The binder covers a surface of a DUF433 domain-containing protein from a Dehalococcoidia bacterium, where helices and loops present aromatic and aliphatic side chains among acidic ones. It is a nanobody (VHH) of 117 residues.

Target sequence: MSAEPEPQSESIDPRGHIVRTPGVVGGRPRIAGTRVRVVDVVEWHQGVGLSVEEIVANFPLSLADVYASLAYYHDHRDEIEEERREDEQYVERLLEQHPDRVHVFEE

Starting nanobody: QVQLVESGGGLVQAGGSLRLSCAASGITLRKYSSAWYRQDPGKQRALVARIIAGYYIEYDDSVKGRFTISRDNAKNTVHLQMNSLKPEDTAVYYCNALRLKTGTEYWGQGTQVTVSS

Predicted structure:
């Protein structure tokens, strides 16, 4: 019996590329083995306009990881879009309260 | 014409804080990888912190928990809040913007940070 409980990652796509882990990036969907969230991949692809190949070239991710992230997004669009809004709203509140201090992510 | 202008550097005692700011004109920082680099004499510039499109953030291990990078999209600025400063943090700090799609890169002129014992 372990004296140190460890958070358990939950695979949330068919091949285990996408996981949730309590306490890791706010428990949000992420690429297994990384701190890259599904919402990050979506922002790079849609917001910046990077192709899947450009994402793989710039980050230590596989094509399968990136495709799994985009597939998860399209199956769970409301969830991921809410995460984008939450990030933007959190930053706006922090800037209003502390204009020179910003915290971007939960740890 | 693209311009990155750093401010907020200076002399501070160990244990103190500084806030670096980088104001951008001619580009929209939200579409860029924005970063702070440091340069020691005779060395290549080294990454300190990066914020990449949206809110994906990376830190050098030596500054985790002490430094915080942020981007204010409305003001088109990127900041580095530097807390618990140590003499080894002394360096010239540069603002950097990189457009990942094209590889286009811009640098500021640098701002000196000096941390005294």
């Amino acid at each position: 019996m372990s004296a140190e409980p460890e958070p358990q990652s939950e695979s949330i796509d068919p091949r285990g590329h996408i996981v949730r882990t309590p306490g890791v990036v706010g428990g949000r969907p992420r690429i297994a083995g990384t701190r890259v969230r599904v919402v990050d991949v979506v922002e790079w692809h849609q917001g910046v306009g990077l192709s899947v190949e450009e994402i793989v070239a710039n980050f230590p991710l596989s094509l399968a990881d990136v495709y799994a992230s985009l597939a998860y997004y399209h199956d769970h669009r409301d969830e991921i879009e809410e995460e984008r809004r939450e990030d933007e709203q959190y930053v706006e509140r922090l800037l209003e309260q502390h204009p020179d201090r910003v915290h971007v992510f939960e740890e | 014409q693209v311009q990155l202008v750093e401010s907020g550097g200076g002399l501070v005692q160990a244990g103190g804080s500084l806030r670096l700011s980088c104001a951008a004109s001619g580009i929209t920082l939200r579409k860029y990888s924005s970063a702070w680099y440091r340069q020691d004499p005779g060395k290549q510039r080294a990454l300190v912190a990066r914020i990449i499109a949206g809110y994906y953030i990376e830190y050098d291990d030596s500054v985790k928990g002490r430094f915080t990078i942020s981007r204010d999209n409305a003001k088109n600025t990127v900041h580095l809040q530097m807390n618990s400063l140590k003499p080894e943090d002394t360096a010239v700090y540069y603002c950097n913007a990189l457009r990942l799609k094209t590889g286009t890169e811009y640098w500021g002129q640098g701002t000196q940070v000096t941390v005294s014992s």

Numbering runs sequentially along each chain, rather than by an antibody scheme. At the outset, the nanobody's CDR2 lies against target Trp44, Phe59 and their surroundings, while CDR3 reaches target Leu50, Glu54 and Asn58. Every structure and every change in binding here is computed, not measured. Each mutant is compared with the parent sequence, meaning the best design so far.

## Mutant 1: I52F

Would dropping I52F from the panel mean missing a better binder?

Result: Yes, keep it; it is predicted to bind far better. In CDR2, Ile52 rests against target Trp44 and Phe59, whereas Phe52 meets only Phe59. The nanobody shifts, and its Arg30 loses a salt bridge to target Glu43. A good fit between the two aromatic rings may outweigh these losses. I52F enters the parent sequence.

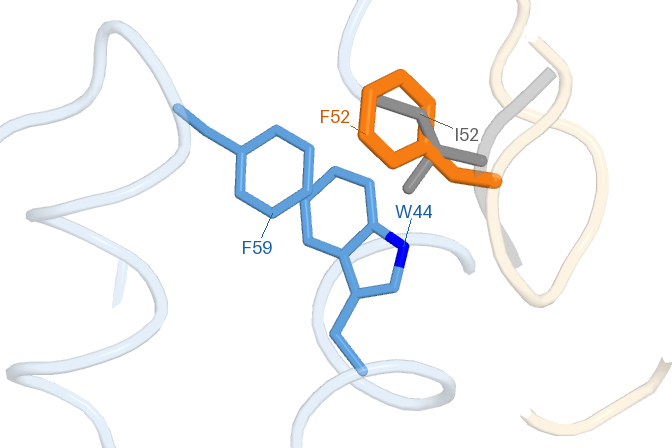
I52F near target Trp44 and Phe59, with the old side chain gray, the new one orange and target residues blue. These views use one predicted model apiece and draw its polar contacts as dashes; the discussion ignores those that don't recur across predictions.

## Mutant 2: R30W and G54I

Is the interaction with the target likely to be reinforced by R30W with G54I?

Result: No, it is predicted to be severely undermined. Arg30 in CDR1 and Gly54 in CDR2 each graze target Glu43, and the mutant has no reliable placement. Losing a positive charge near that acid could hurt, as could adding bulk at the glycine, but the effects cannot be separated.

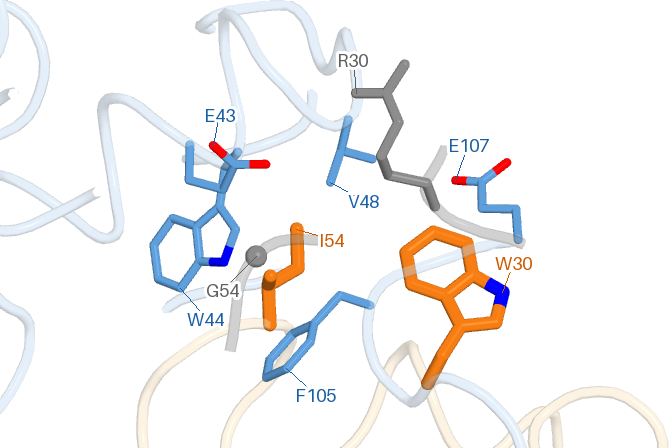
R30W and G54I with target Glu43, Trp44 and Val48.

## Mutant 3: Y59S

Claim: the Y59S mutant is a better binder than the parent sequence. Agree or disagree?

Result: Disagree; predicted binding is far worse. The nanobody's Tyr59, in CDR2, has no consistent contact with the target, yet serine there leaves the binding arrangement uncertain. The contacts do not explain this; the ring may help support the nanobody's own structure.

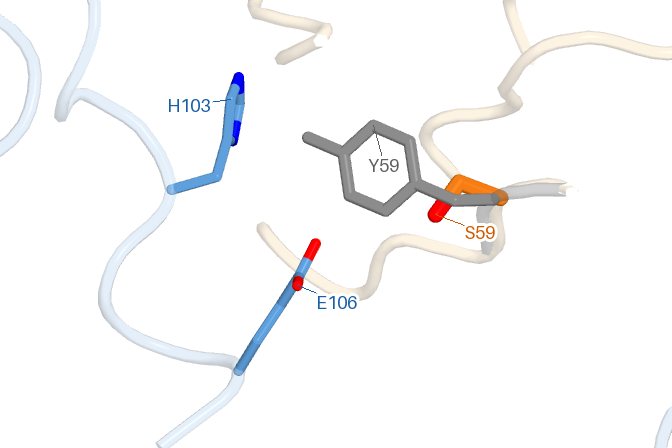
Y59S laid onto the parent's pose, with target His103 and Glu106.

## Mutant 4: A53P

Should A53P be considered a gain-of-binding mutant?

Result: Yes, it is predicted to gain binding. Ala53 in CDR2 hydrogen-bonds through its backbone to target Trp44. Proline keeps that bond and adds contact with target Val48. Its nonpolar ring plausibly suits the valine and may also steady the loop. A53P is carried forward.

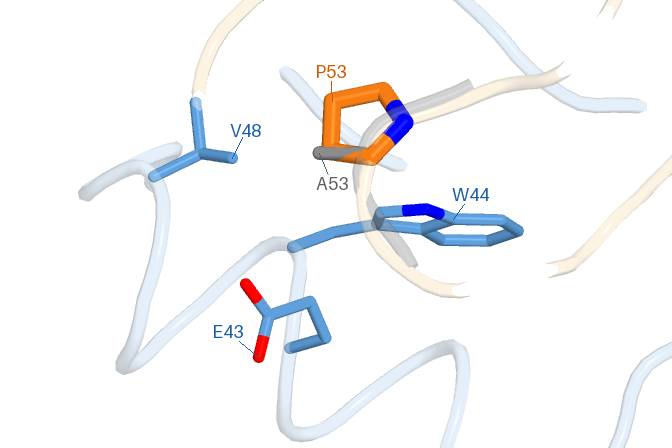
A53P beside target Glu43, Trp44 and Val48.

## Mutant 5: Y55N and L100M

Would Y55N with L100M leave the nanobody binding any differently from the parent sequence?

Result: Yes, much more weakly, by prediction. Tyr55 in CDR2 lies along target Asp87, Glu88 and Val91; asparagine only brushes those acids, Arg37 and Asp40. In CDR3, Met100 keeps leucine's contacts with target Leu50 and Phe59 and adds Asn58. The nanobody moves, and its framework Asp72 leaves target Leu95. The missing ring is a plausible cause, though this pair cannot establish that.

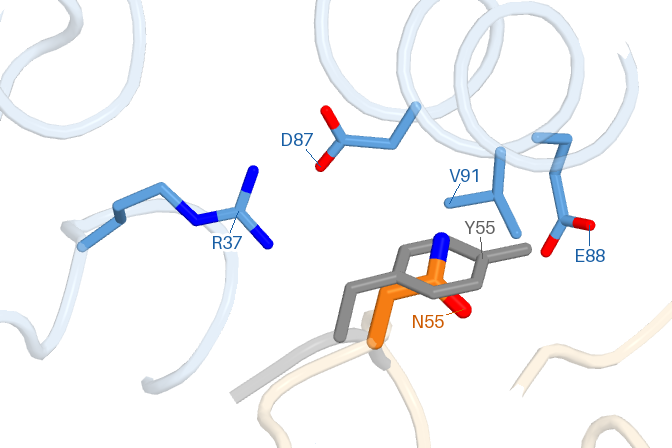
Y55N with target Arg37, Asp87, Glu88 and Val91.

## Mutant 6: F52P

If we make F52P, do we lose affinity?

Result: Yes, predicted affinity falls sharply. Pro52 still reaches target Phe59, but the nanobody sits differently. Proline offers less surface than phenylalanine and constrains the CDR2 backbone, so merely touching Phe59 seems insufficient.

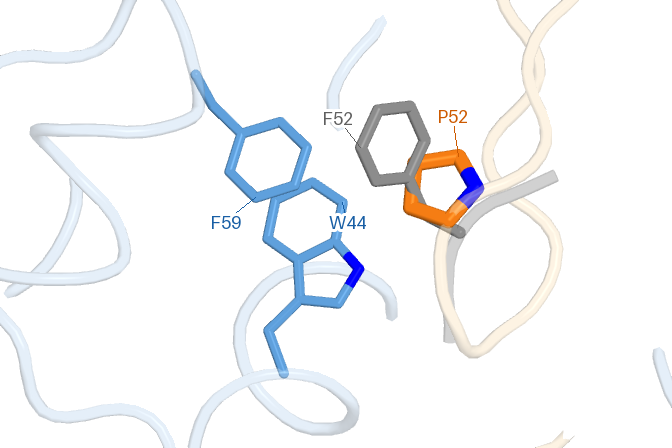
F52P near target Trp44 and Phe59.

## Mutant 7: Y55D

Would dropping Y55D from the panel mean missing a better binder?

Result: No, drop it; predicted binding declines steeply. Aspartate gives up tyrosine's packing against target Asp87, Glu88 and Val91, and puts a negative charge near Asp87. It gains a backbone hydrogen bond to target Asp40, but the nanobody shifts and its Tyr56 loses contact with that residue. Repulsion probably compounds the loss of the ring.

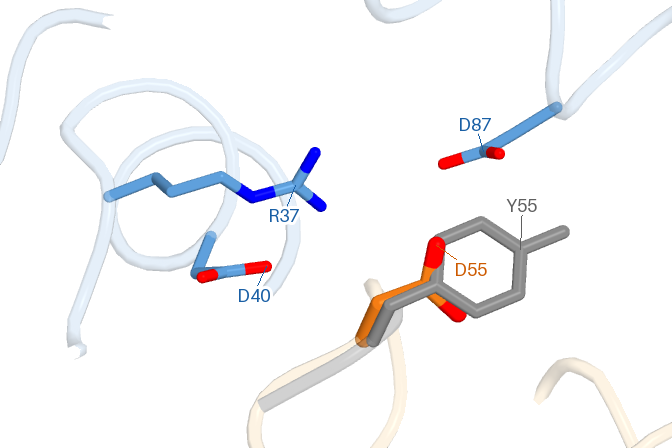
Y55D with target Arg37, Asp40 and Asp87, the old binder laid onto the new pose.

## Mutant 8: P53K

Is the interaction likely to be reinforced by P53K?

Result: No, it is predicted to be badly undermined. Pro53 supplies a backbone hydrogen bond to target Trp44 and nestles against Val48; with lysine, no dependable complex emerges. A long, charged side chain probably fits poorly in a nonpolar spot that accommodates alanine and proline.

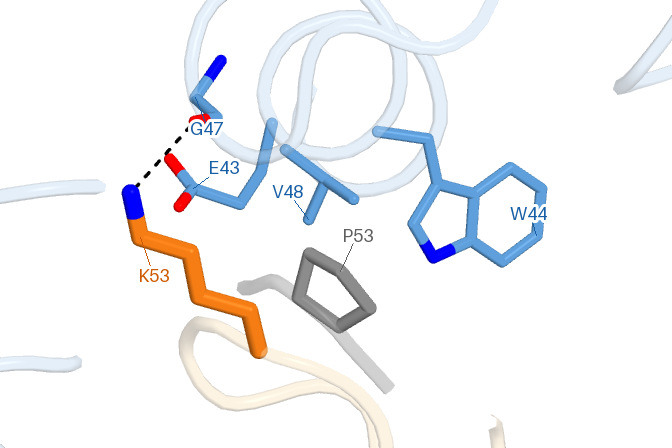
P53K among target Glu43, Trp44, Gly47 and Val48.

## Mutant 9: F52I

Claim: the F52I mutant binds better than the parent sequence. Agree or disagree?

Result: Disagree; it is expected to bind far worse. Restoring the original isoleucine removes the ring that meets target Phe59, and the nanobody can no longer be placed with confidence. Phenylalanine is thus favored with either alanine or proline next door at position 53.

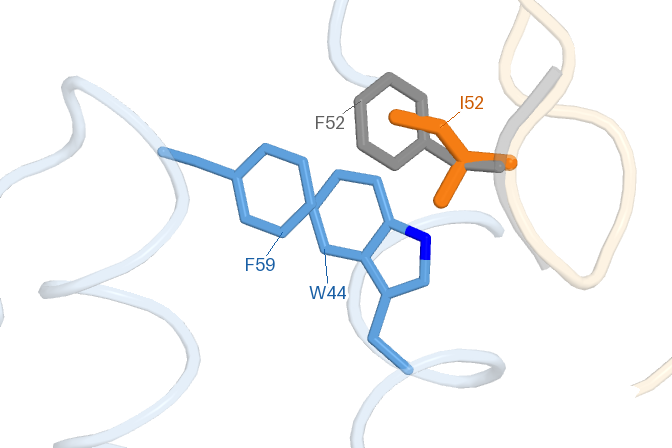
F52I near target Trp44 and Phe59.

## Mutant 10: L100Y

Should L100Y be considered a gain-of-binding mutant?

Result: No, the prediction is a large loss. Leu100 in CDR3 sits against target Leu50 and Phe59, a natural hydrophobic match. The tyrosine mutant has no convincing docked position, perhaps because a longer, rigid ring with a polar tip cannot fit the same space.

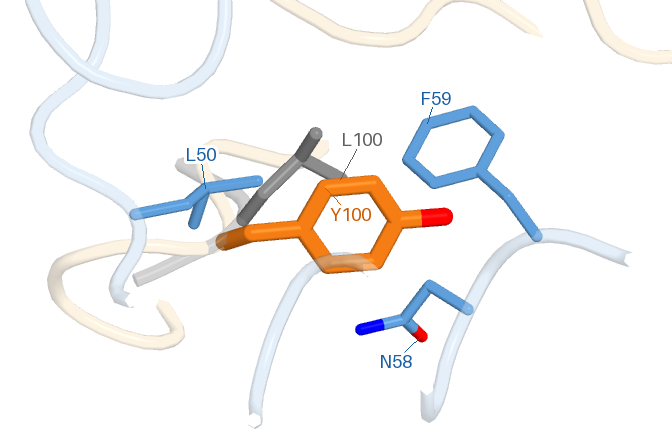
L100Y with target Leu50, Asn58 and Phe59.

## Mutant 11: K31Y and L98R

Would K31Y with L98R leave the nanobody binding any differently from the parent sequence?

Result: Yes, more strongly, by prediction. In CDR1, Lys31 only skims target Gly47 and Val48, while tyrosine settles against Val48. In CDR3, Leu98 has no persistent target contact, while arginine hydrogen-bonds to target Asn58. The nanobody's Leu100 also gains a backbone hydrogen bond to Asn58, and its Arg30 regains the salt bridge to target Glu43. Either substitution or both could be responsible, and both join the parent sequence.

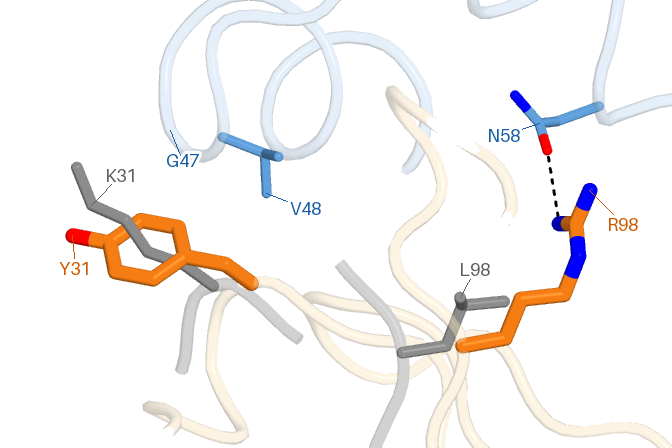
K31Y and L98R with target Gly47, Val48 and Asn58.

## Mutant 12: F52W

If we make F52W, do we lose affinity?

Result: Yes, predicted affinity falls, though less than with proline or isoleucine in the earlier parent. Trp52 meets target Phe59 just as phenylalanine does, so the contacts do not explain the drop. The site may favor an aromatic ring but fit the larger indole less well.

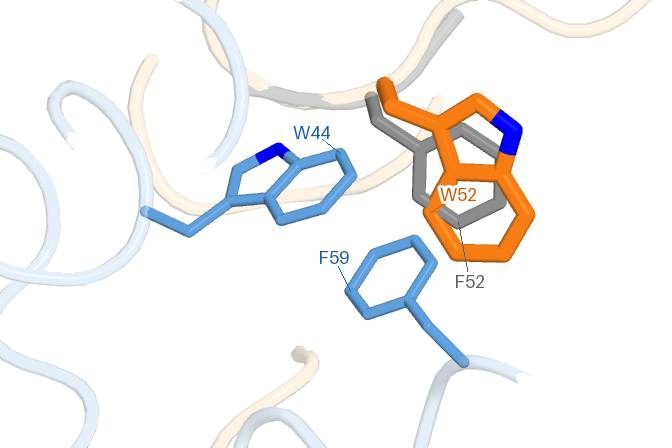
F52W near target Trp44 and Phe59.

## Mutant 13: Y31I

Would dropping Y31I from the panel mean missing a better binder?

Result: No, drop it; predicted binding declines. Ile31 makes only glancing contact with target Val48, which tyrosine covers, and the nanobody's Arg30 loses its salt bridge to target Glu43. Hydrophobicity alone seems inadequate here; the reach and flat face of tyrosine may matter.

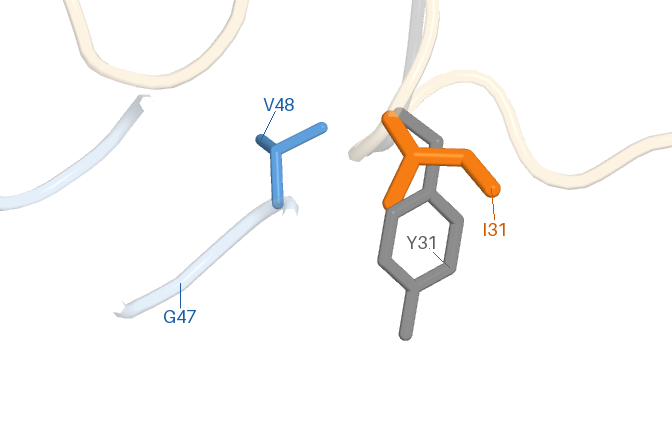
Y31I beside target Gly47 and Val48.

## Mutant 14: G54R and Y56R

Is the interaction likely to be reinforced by G54R with Y56R?

Result: No, it is predicted to be greatly undermined. In CDR2, Gly54 lightly touches target Glu43, and Tyr56 spreads across target Arg35, Val36, Asp40 and Trp44. With two arginines, no trustworthy pose is found despite the nearby acids. Lost aromatic packing or crowding at the glycine could each account for this.

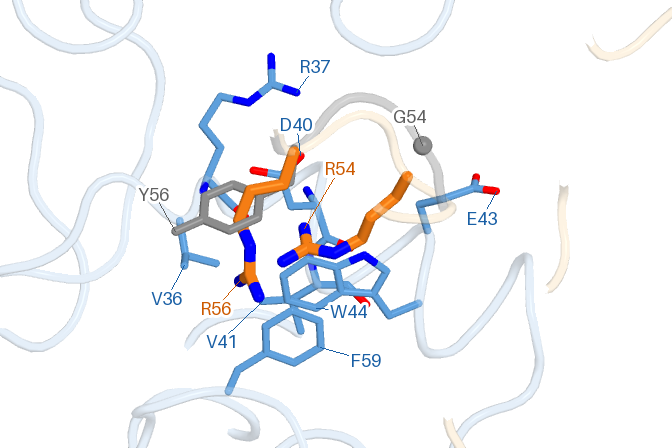
G54R and Y56R laid onto the parent's pose, with target Val36, Asp40, Glu43 and Trp44.

## Mutant 15: F52P and P53L

Claim: the mutant carrying F52P and P53L binds better than the parent sequence. Agree or disagree?

Result: Disagree; modelled binding is far worse. The substitutions replace both the ring against target Phe59 and the proline that engages target Trp44 and Val48, and the nanobody's position becomes uncertain. F52P is already damaging alone, so the effect of leucine remains unknown.

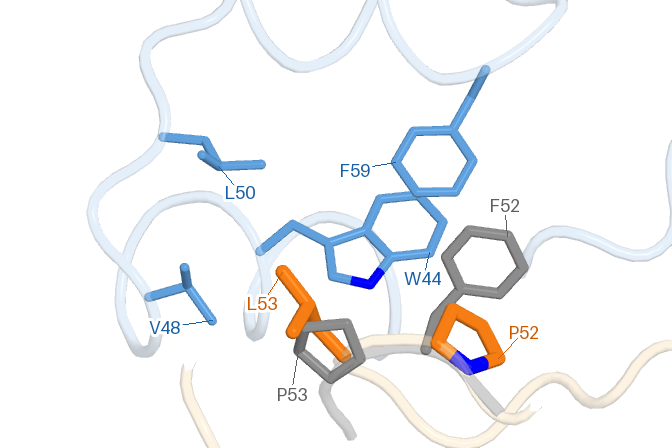
F52P and P53L laid onto the parent's pose, with target Trp44, Val48, Leu50 and Phe59.

## Mutant 16: Y55R

Should Y55R be considered a gain-of-binding mutant?

Result: No, it is predicted to lose binding heavily. Arg55 keeps contact with target Asp87, adding a salt bridge to it and a backbone hydrogen bond to Asp40, but abandons Glu88 and Val91. As the nanobody shifts, its Arg55 and Arg30 approach the like charges of target Arg37 and Arg84, respectively. Its Tyr56, Asp72 and Arg98 also lose their respective contacts with target Asp40, Leu95 and Asn58. A salt bridge apparently cannot replace the ring's fit.

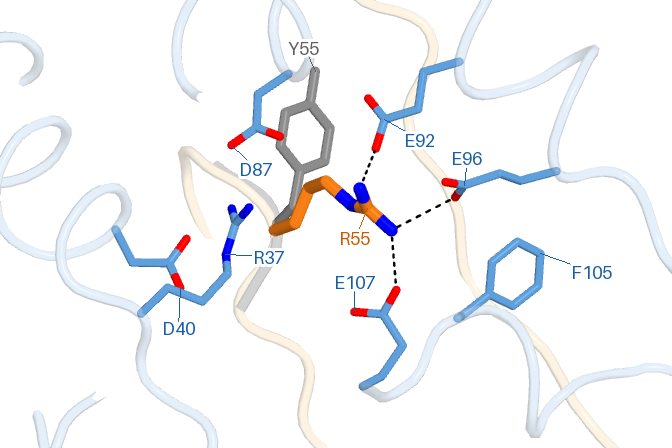
Y55R with target Arg37, Asp40 and Asp87.

## Mutant 17: Y55N

Would Y55N alone leave the nanobody binding any differently from the parent sequence?

Result: Yes, it is expected to bind much more weakly. Asn55 trades packing on target Asp87, Glu88 and Val91 for a backbone hydrogen bond to Asp40. The nanobody again moves, losing the same Tyr56, Asp72 and Arg98 contacts as with arginine. Acidic, basic and neutral replacements all fare poorly, which points to tyrosine's shape more than to charge. Y55N could therefore explain the earlier loss without L100M.

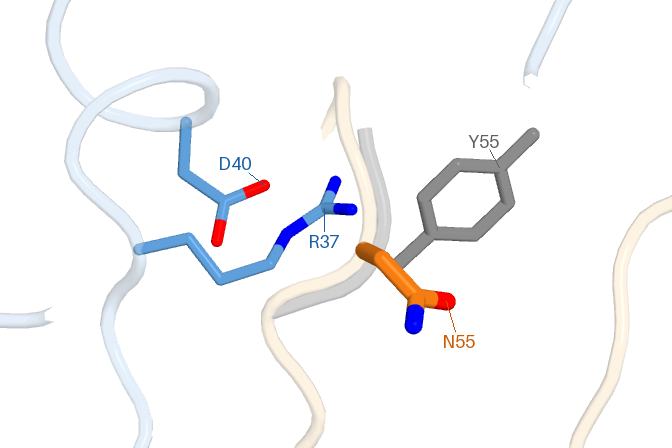
Y55N with target Arg37 and Asp40, the old binder laid onto the new pose.

## Mutant 18: F52L and Y55H

If we make F52L and Y55H, do we lose affinity?

Result: Yes, predicted affinity drops steeply. Leu52 keeps target Phe59 and adds Trp44, while His55 keeps target Asp87 and Val91 but loses Glu88. Framework Gln81 also gains contact with target Pro99. With so much retained, the contacts hardly explain the size of the loss. Both smaller side chains may fit less snugly, but neither can be singled out.

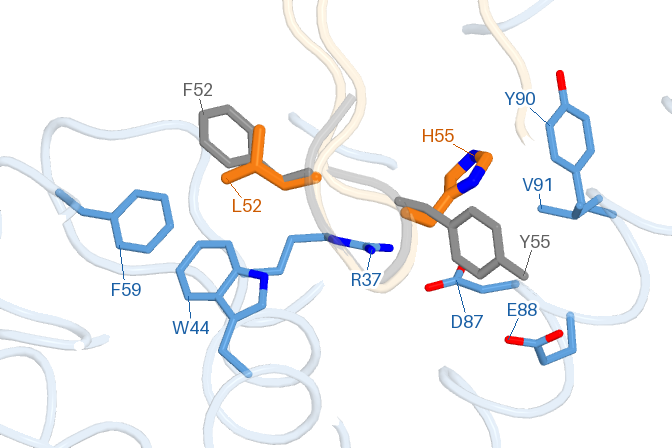
F52L and Y55H with target Trp44, Phe59, Asp87, Glu88 and Val91.

## The design and its target

The best design overall is mutant 11, which carries K31Y, I52F, A53P and L98R. It is predicted to bind far better than the starting nanobody, with a confidently modelled interface.

Final sequence: QVQLVESGGGLVQAGGSLRLSCAASGITLRYYSSAWYRQDPGKQRALVARIFPGYYIEYDDSVKGRFTISRDNAKNTVHLQMNSLKPEDTAVYYCNARRLKTGTEYWGQGTQVTVSS

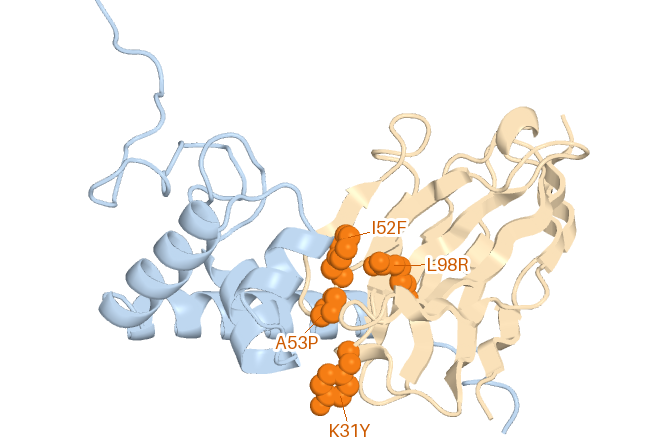
The whole final complex, with the target pale blue, the nanobody pale orange and the side chains that differ from the start as orange spheres.

The predictions favor an aromatic CDR2 with a compact residue at position 53. Phe52 meets target Phe59, and Pro53 engages target Trp44 and Val48. Tyr55 lies along target Asp87, Glu88 and Val91, while Tyr56 covers target Arg35, Val36, Asp40 and Trp44.

In CDR1, they favor tyrosine over isoleucine at position 31 against target Val48, beside Arg30 pairing with target Glu43. In CDR3, they favor leucine over tyrosine at position 100 against target Leu50 and Phe59. Arg98 hydrogen-bonds to target Asn58 and Lys101 pairs with target Glu54, though neither is tested alone. The framework extends the interface, with Arg19 and Gln81 on target His98, Thr68 on target Leu94 and Asp72 on target Leu95.

The predictions disfavor isoleucine, proline or tryptophan at nanobody position 52, lysine at 53, serine at 59, and asparagine, aspartate or arginine at 55. Bulk at Gly54 is suspect too, although it appears only in paired substitutions. Acidic as this surface is, the modelled complexes favor keeping well-fitted rings over exchanging them for positive charges.